User: The target is an aldolase from Candidatus Paracaedibacteraceae, possibly a single domain: MPTVHLTGSKEKIAEQRYANQEKHSFDINVKRDHTVGLWAAEIFGYDDEKAKRYAKEVIVADLEEPGDEDIIRKLIADFETHGISMTRQEIEKQLLLAEEKIKSQQ

The starting binder is a nanobody: QVQLQESGGGLVQPGGSLRLSCAASGRIYGSNAMSWFRQAPGKEREFVAVAFSGTGIIFYADSVQGRFTVSRDDAKNTVYLQMNSLKPEDTAVYYCAITQLDPSGRQVVYWGQGTQVTVSS

Here is the predicted structure of the unmutated complex.
Amino acid sequence: MPTVHLTGSKEKIAEQRYANQEKHSFDINVKRDHTVGLWAAEIFGYDDEKAKRYAKEVIVADLEEPGDEDIIRKLIADFETHGISMTRQEIEKQLLLAEEKIKSQQ
Amino acid sequence: QVQLQESGGGLVQPGGSLRLSCAASGRIYGSNAMSWFRQAPGKEREFVAVAFSGTGIIFYADSVQGRFTVSRDDAKNTVYLQMNSLKPEDTAVYYCAITQLDPSGRQVVYWGQGTQVTVSS
């Protein structure tokens, strides 16, 4: 398939869509992290205040290293601390489900 | 790609105040998070505060809540940390970081070199 040559207003529209998509992707990651944090907090039995605080901790965990390894490592450790069996694959599934849910709302 | 320069660290007595600044330069996208972390001797680096662009959302570590204030000037790509009621346990190297997506959609993090804060009686 040859590349479509964009001229004039089409190039401006493509540039705007790219910028919007980039902004949405980072904001989506933040909302995803918050959603997964609330999911884990419910399993841990946290009340509303503690659950909100935990969800923020999950967001913060994602800020320090590239990618999602920080969040996955944190969640594995926190489930282990609570004595709850939780696999890496289930955590990755929850990250994907939360991300897809948030994208469907955009 | 992105360089961060912290400033404002120093020696202060307990109960005192300091204001840290961190200026970011290079390729900075409109949606990002600018954060402060700190590392005390012999301890792991720990989160202090974060300010998100756009939404204005701010989080603090429990140990600094009510004493530290983070803010940003997006026109200058600069984040600030106002530290009040300083305690000896706040002694650490303070690092600035910016988290954003690169053009390929990967989350990336850039770090400053750190600025020393010493709270000593």

How does it sit?

Expert: All structures and binding effects here are computed and would need experimental confirmation. Numbering runs sequentially along each chain, rather than by an antibody scheme.

The nanobody's F47, V50, F52 and F59 cover a helical surface formed by target F26, V30, K56, I59, V60 and L63. Framework F37, R45 and W111 surround target E64, while CDR1 S31 hydrogen-bonds to target D27. In CDR3, T99 and Q107 bond to the target backbone at L63 and D62, respectively.

User: Is the T99I mutant a poorer binder than its parent?

Expert: Yes, it is predicted to be poorer. Isoleucine touches target F26 and L63 but has no hydroxyl to bond to the L63 backbone, which probably explains the decline. The parent keeps T99.

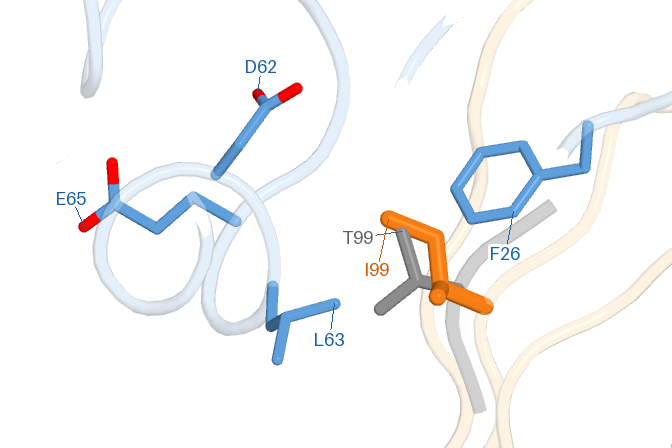
T99I, with the old side chain gray, the new one orange, and target F26, D62, L63 and E65 blue. Only one of the repeated predictions is pictured each time, with dashes for its possible hydrogen bonds; the text goes by what most predictions agree on, which may be fewer bonds.

User: What's P103A+Q107K likely to do to binding?

Expert: Likely enhance it, so this becomes the parent. Position 103 lets go of target Y18. K107 keeps glutamine's bond to the target D62 backbone, adds backbone bonds at target E65 and G67, and forms salt bridges with target D62 and D70. Lysine plausibly suits this acidic loop, though the two substitutions are not separated here.

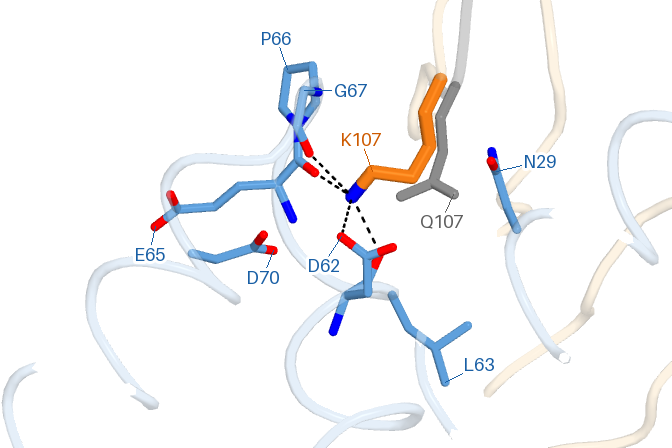
Q107K with target D62, E65, G67 and D70.

User: Predict the consequence of A33F+V50I for target engagement.

Expert: Probably much weaker engagement. In the parent, A33 rests against target F26 and V50 against target L63. Larger side chains may crowd this patch, but the mutant cannot be placed reliably, so that remains a guess.

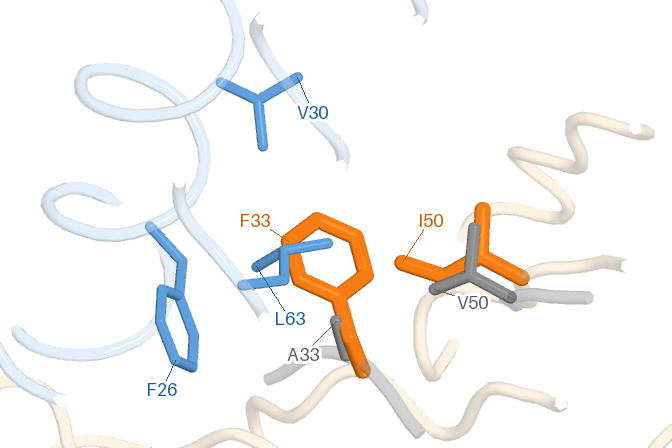
A33F+V50I with target F26, V30 and L63.

User: Is complex formation favoured or disfavoured by F59W?

Expert: Favoured, by prediction, and W59 joins the parent. This CDR2 ring still lies against target K56 and I59 and now reaches V60. Broader hydrophobic coverage apparently outweighs the loss of salt bridges from binder D62 to target R53 and from binder K107 to target D70.

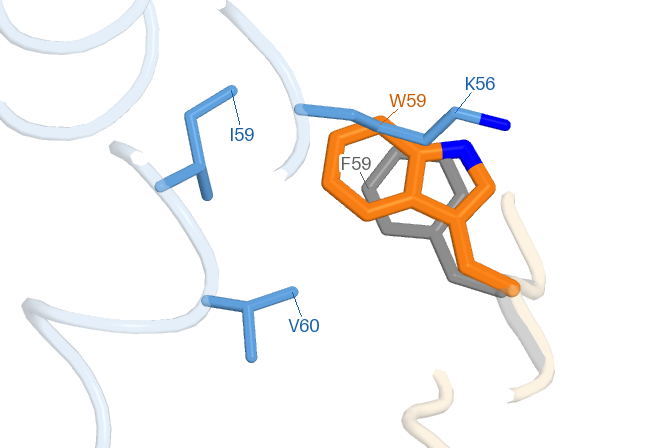
F59W with target K56, I59 and V60, the old binder overlaid on the new pose.

User: Is binding lost with L101Y+S104W?

Expert: Yes, predicted binding declines. In CDR3, Y101 retains leucine's contacts with target S25 and F26 and bonds to N29, while the previously free position 104 only grazes target Q21. Binder A33 and T99 lose target F26, and F52 loses target V30, suggesting that the added bulk disturbs neighbouring packing.

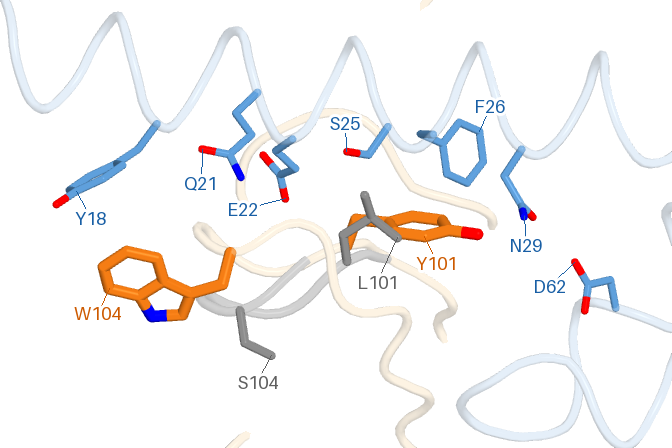
L101Y+S104W with target Q21, S25, F26 and N29.

User: Is Y29R+G30F a poorer binder than the parent?

Expert: No, it is predicted to be equivalent, and a tie leaves the parent in place. In CDR1, R29 adds a salt bridge to tyrosine's contact with target E22, and F30 reaches target A19 and E22 where glycine has no partner. These contacts bring no evident benefit.

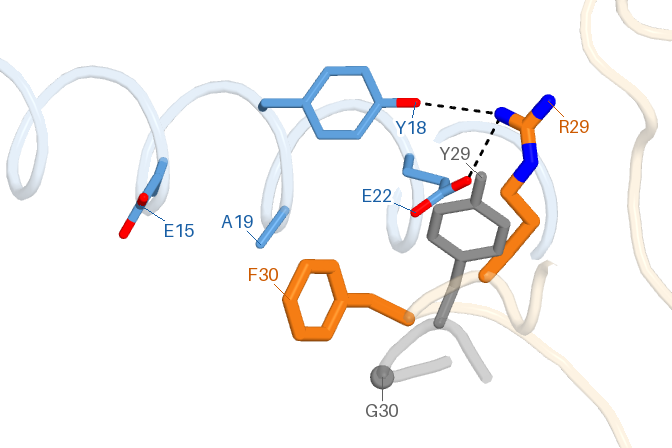
Y29R+G30F with target Y18, A19 and E22.

User: What's K107Q likely to do to binding?

Expert: Likely nothing, so K107 stays. Glutamine gives up the salt bridge to target D62 but keeps the backbone bonds at target D62 and G67, and bonds to the side chains of target N29 and D62. A positive charge therefore seems dispensable, and lysine alone cannot be credited with the earlier gain.

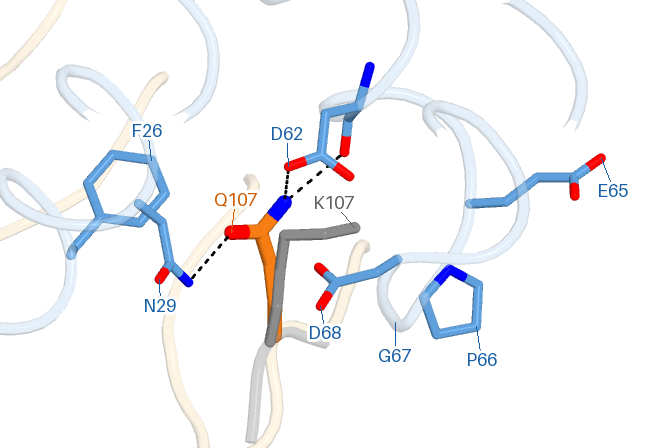
K107Q with target F26, N29, D62 and G67.

User: Predict the consequence of N32D for target engagement.

Expert: Probably no change. Either side chain at this CDR1 position only brushes target F26. The nanobody shifts, with S31 gaining bonds to the target backbone at F26 and D27 while F52 loses target F26, changes that may cancel.

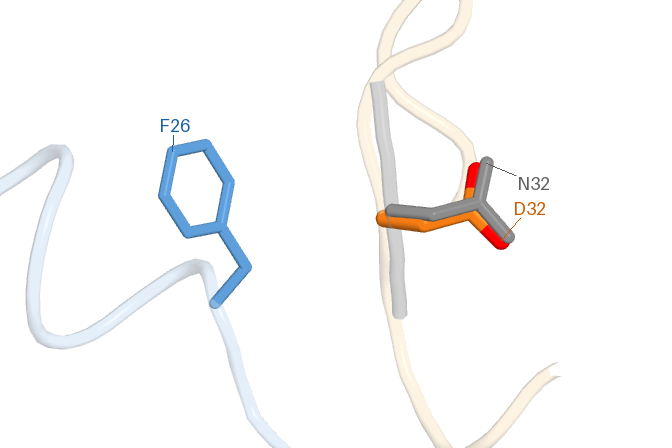
N32D with target F26.

User: Is complex formation favoured or disfavoured by T99W+R106F?

Expert: Strongly disfavoured, by prediction. W99 trades threonine's bond to the target L63 backbone for one at target D62, while position 106 stays unengaged. Binder S31 loses its bond to target D27, F52 loses target V30, and K107 loses its backbone pairing with target G67. Tryptophan may be too large here, though its effect is not isolated.

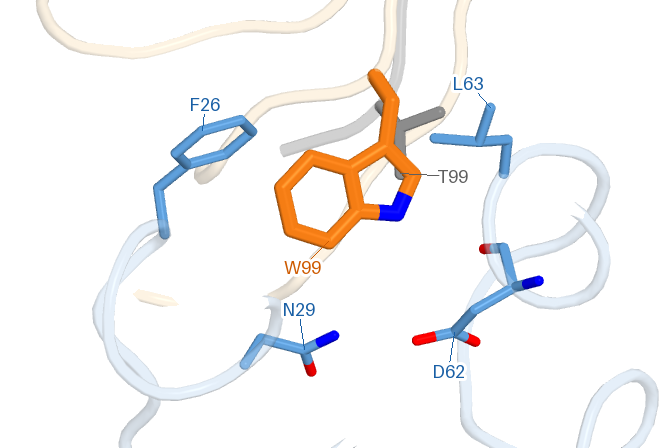
T99W with target F26, N29, D62 and L63.

User: Is binding lost with L101I+K107R?

Expert: Yes, it is expected to decline. I101 keeps leucine's contacts and adds target N29. R107 retains the salt bridge to target D62 but lacks lysine's bond to the target E65 backbone, and T99 slips off target F26. The new shapes may fit less well despite their similar chemistry.

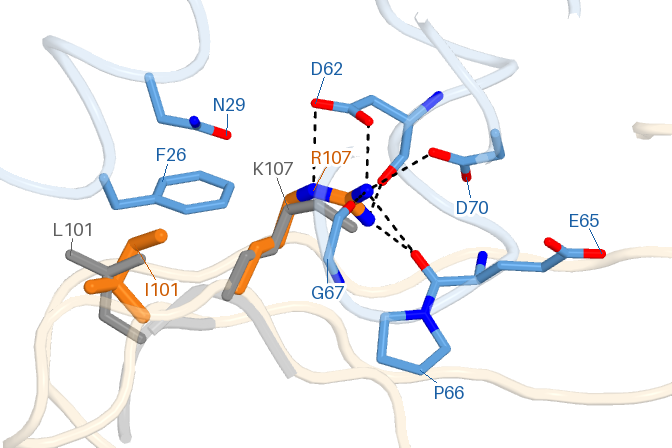
L101I+K107R with target F26, N29, D62, E65 and G67.

User: Is A33L+A103R a poorer binder than the parent?

Expert: Yes, far poorer in the prediction. L33 extends beyond target F26 to L63, and R103 gains a backbone bond to target Y18. However, F52 loses target F26 and I59, and S31 loses its bond to target D27. Both mutants that enlarge A33 fare badly, hinting at limited room, although each carries another substitution.

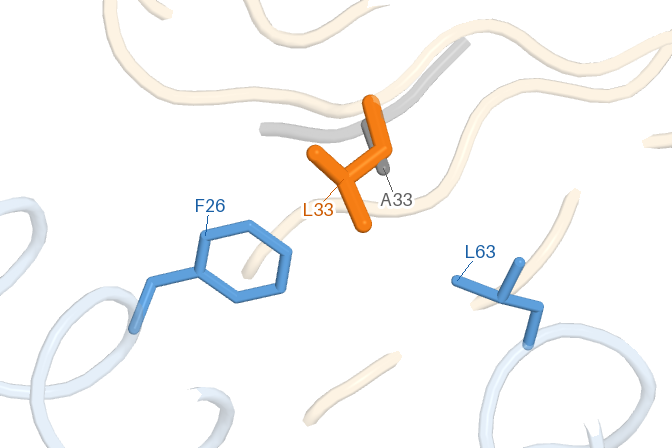
A33L with target F26 and L63.

User: What's Y29F+S31R likely to do to binding?

Expert: Likely nothing. Position 29 moves from target E22 to Y18. R31 replaces serine's hydrogen bonds with packing along target K23, F26 and D27, which may offset both that loss and the nearby positive charge of target K23.

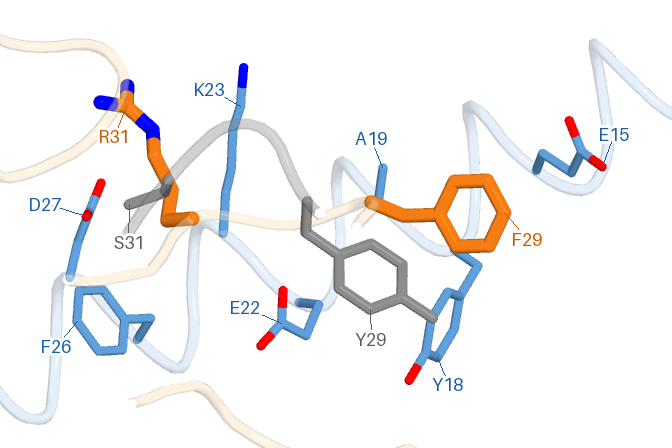
Y29F+S31R with target Y18, E22, K23, F26 and D27.

User: Predict the consequence of D102L+R106Q for target engagement.

Expert: Probably weaker engagement. Neither CDR3 position holds the target steadily before or after. Elsewhere, R45 gains packing with target E64 and L101 with target N29, so the contacts do not explain the decline.

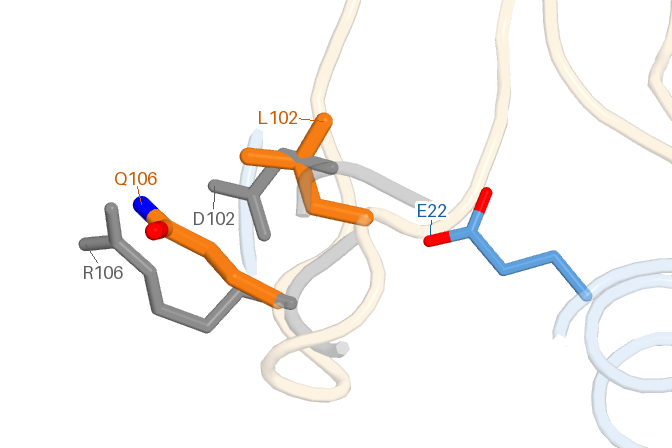
D102L+R106Q with target E22, the old binder overlaid on the new pose.

User: Is complex formation favoured or disfavoured by Y29H+G30R?

Expert: Neither; modelled formation is essentially unaffected. H29 gives up tyrosine's contact with target E22, and R30, like glycine, finds no lasting partner. The nanobody shifts and K107 meets target F26. This stretch of CDR1 appears to contribute little.

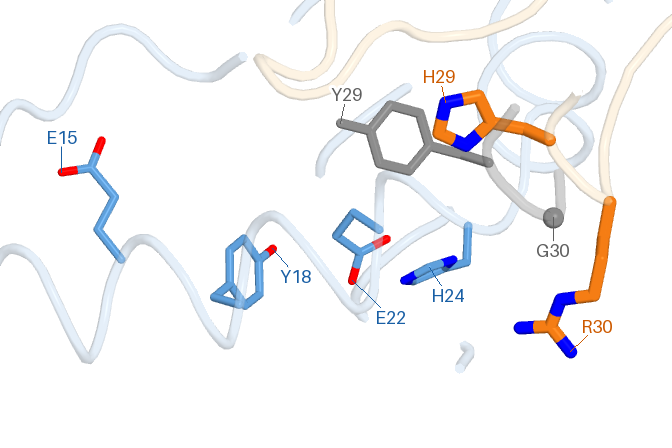
Y29H+G30R with target E15, Y18, E22 and H24.

User: Is binding lost with K107Y?

Expert: Yes, predicted binding declines sharply. Tyrosine lies against target F26, N29 and D62 but makes neither lysine's salt bridge nor its bonds to the target backbone at D62, E65 and G67. Since neutral glutamine is tolerated, the hydrogen bonds are probably the greater loss.

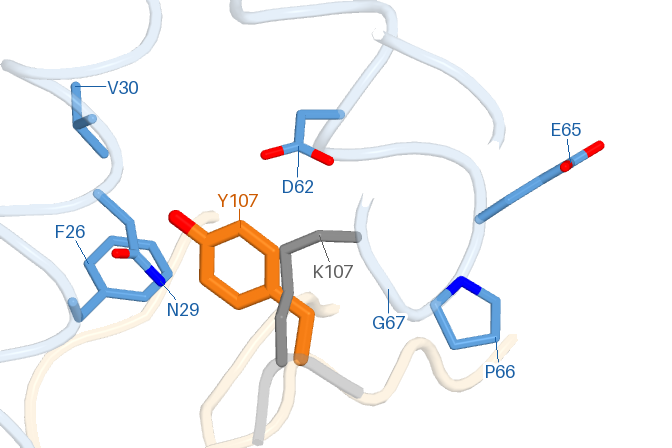
K107Y with target F26, N29, D62, E65 and G67.

User: Is D102P a poorer binder than the parent?

Expert: No, it is computed to be equivalent. Aspartate has no stable partner, and proline only skims target E22. Binder A103 gains contact with target E22, while F52 loses target V30 and K107 loses packing with target G67, apparently an even trade.

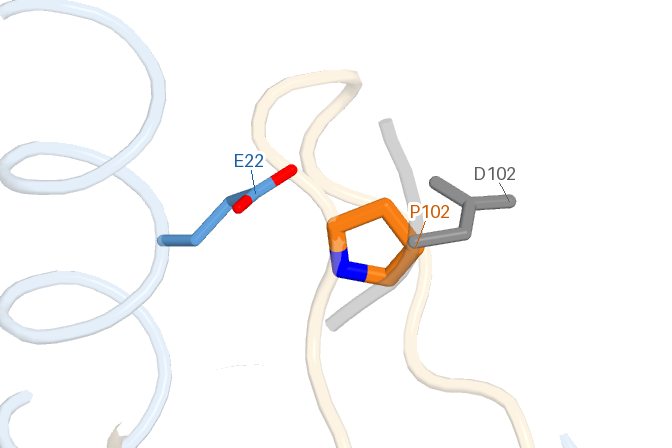
D102P with target E22.

User: What's T99I likely to do to binding in the current parent?

Expert: Likely diminish it greatly. Contact with target F26 and L63 remains, but the bond to the L63 backbone again disappears. Binder W111 also loses its bond to the target E64 backbone, and F52 loses target I59. A decline in both backgrounds suggests that threonine's small size and hydroxyl suit this site.

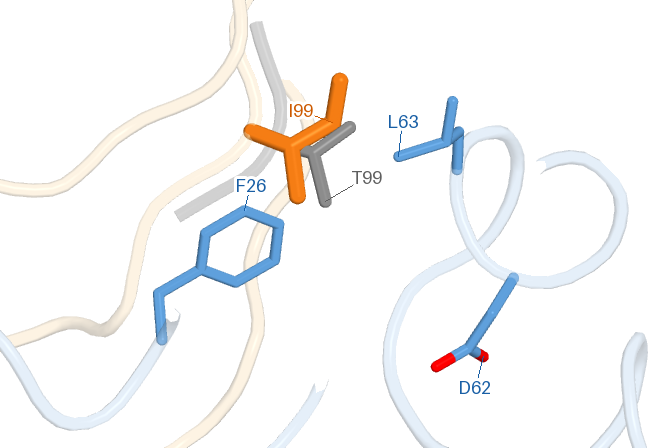
T99I with target F26, D62 and L63.

User: Predict the consequence of G30Q+R106N for target engagement.

Expert: Probably no change. Neither position makes a lasting target contact with its old or new residue. Binder S31 gains a bond to the target D27 backbone, without apparent benefit.

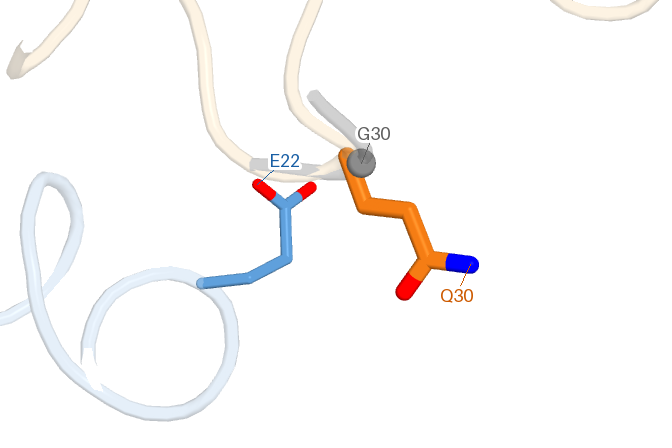
G30Q with target E22.

User: Is complex formation favoured or disfavoured by L101N+A103D?

Expert: Favoured, by prediction, and both substitutions are kept. Where leucine only leans on target S25 and F26, N101 also bonds to the target backbone at H24 and S25 and to target N29. D103 bonds to target Q21, where alanine has no partner. Binder A33 loses target F26 as K107 gains it. Short polar side chains seem to match this surface, though either substitution could account for the gain.

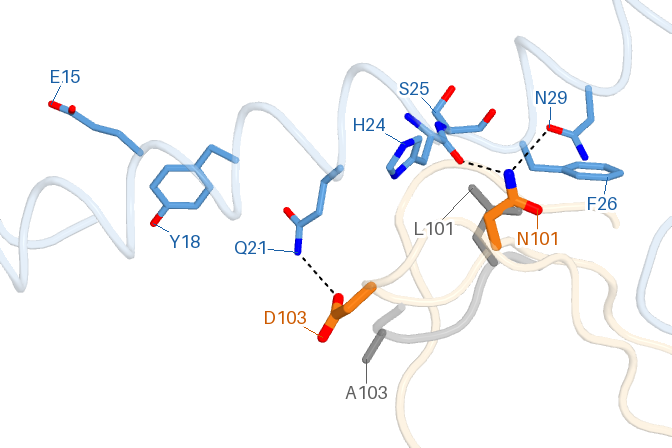
L101N+A103D with target Q21, H24, S25, F26 and N29.

User: Which design comes out best overall?

Expert: The one carrying F59W+L101N+P103D+Q107K relative to the start, which is predicted to bind far better and has a confidently modelled interface: QVQLQESGGGLVQPGGSLRLSCAASGRIYGSNAMSWFRQAPGKEREFVAVAFSGTGIIWYADSVQGRFTVSRDDAKNTVYLQMNSLKPEDTAVYYCAITQNDDSGRKVVYWGQGTQVTVSS

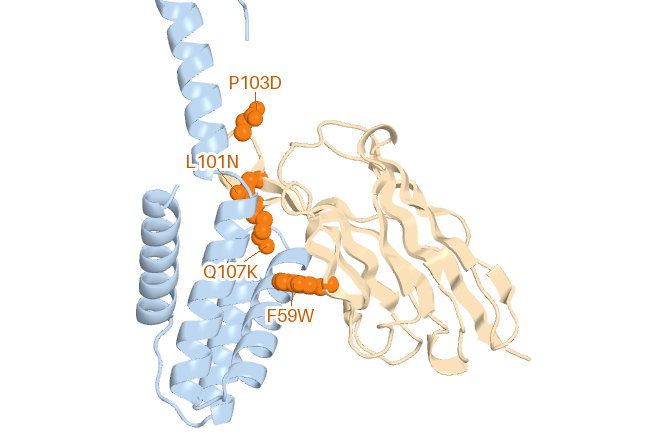
The final complex, with the target pale blue, the binder pale orange and the side chains that differ from the start as orange spheres.

User: What does this target want from a binder?

Expert: The predictions favour hydrophobic packing bordered by hydrogen bonds, many to the target's backbone. Binder F47, V50, F52 and W59 cover target F26, V30, I59, V60 and L63, with tryptophan preferred over phenylalanine at 59. Framework F37, R45 and W111 hold target E64, though no mutant tests them.

In CDR3, they favour threonine at 99 for the target L63 backbone, and lysine or glutamine at 107 for the target backbone at D62 and G67. They also favour the short polar pair N101 and D103, facing target Q21, H24, S25 and N29.

Binder positions 29 to 32 tolerate the changes tried without predicted gain. The predictions argue against isoleucine at 99 and tyrosine at 107 and, less directly because the substitutions come in pairs, against added bulk at 33, 50, 99 and 101. Here a larger side chain often gains contacts of its own while its neighbours lose theirs.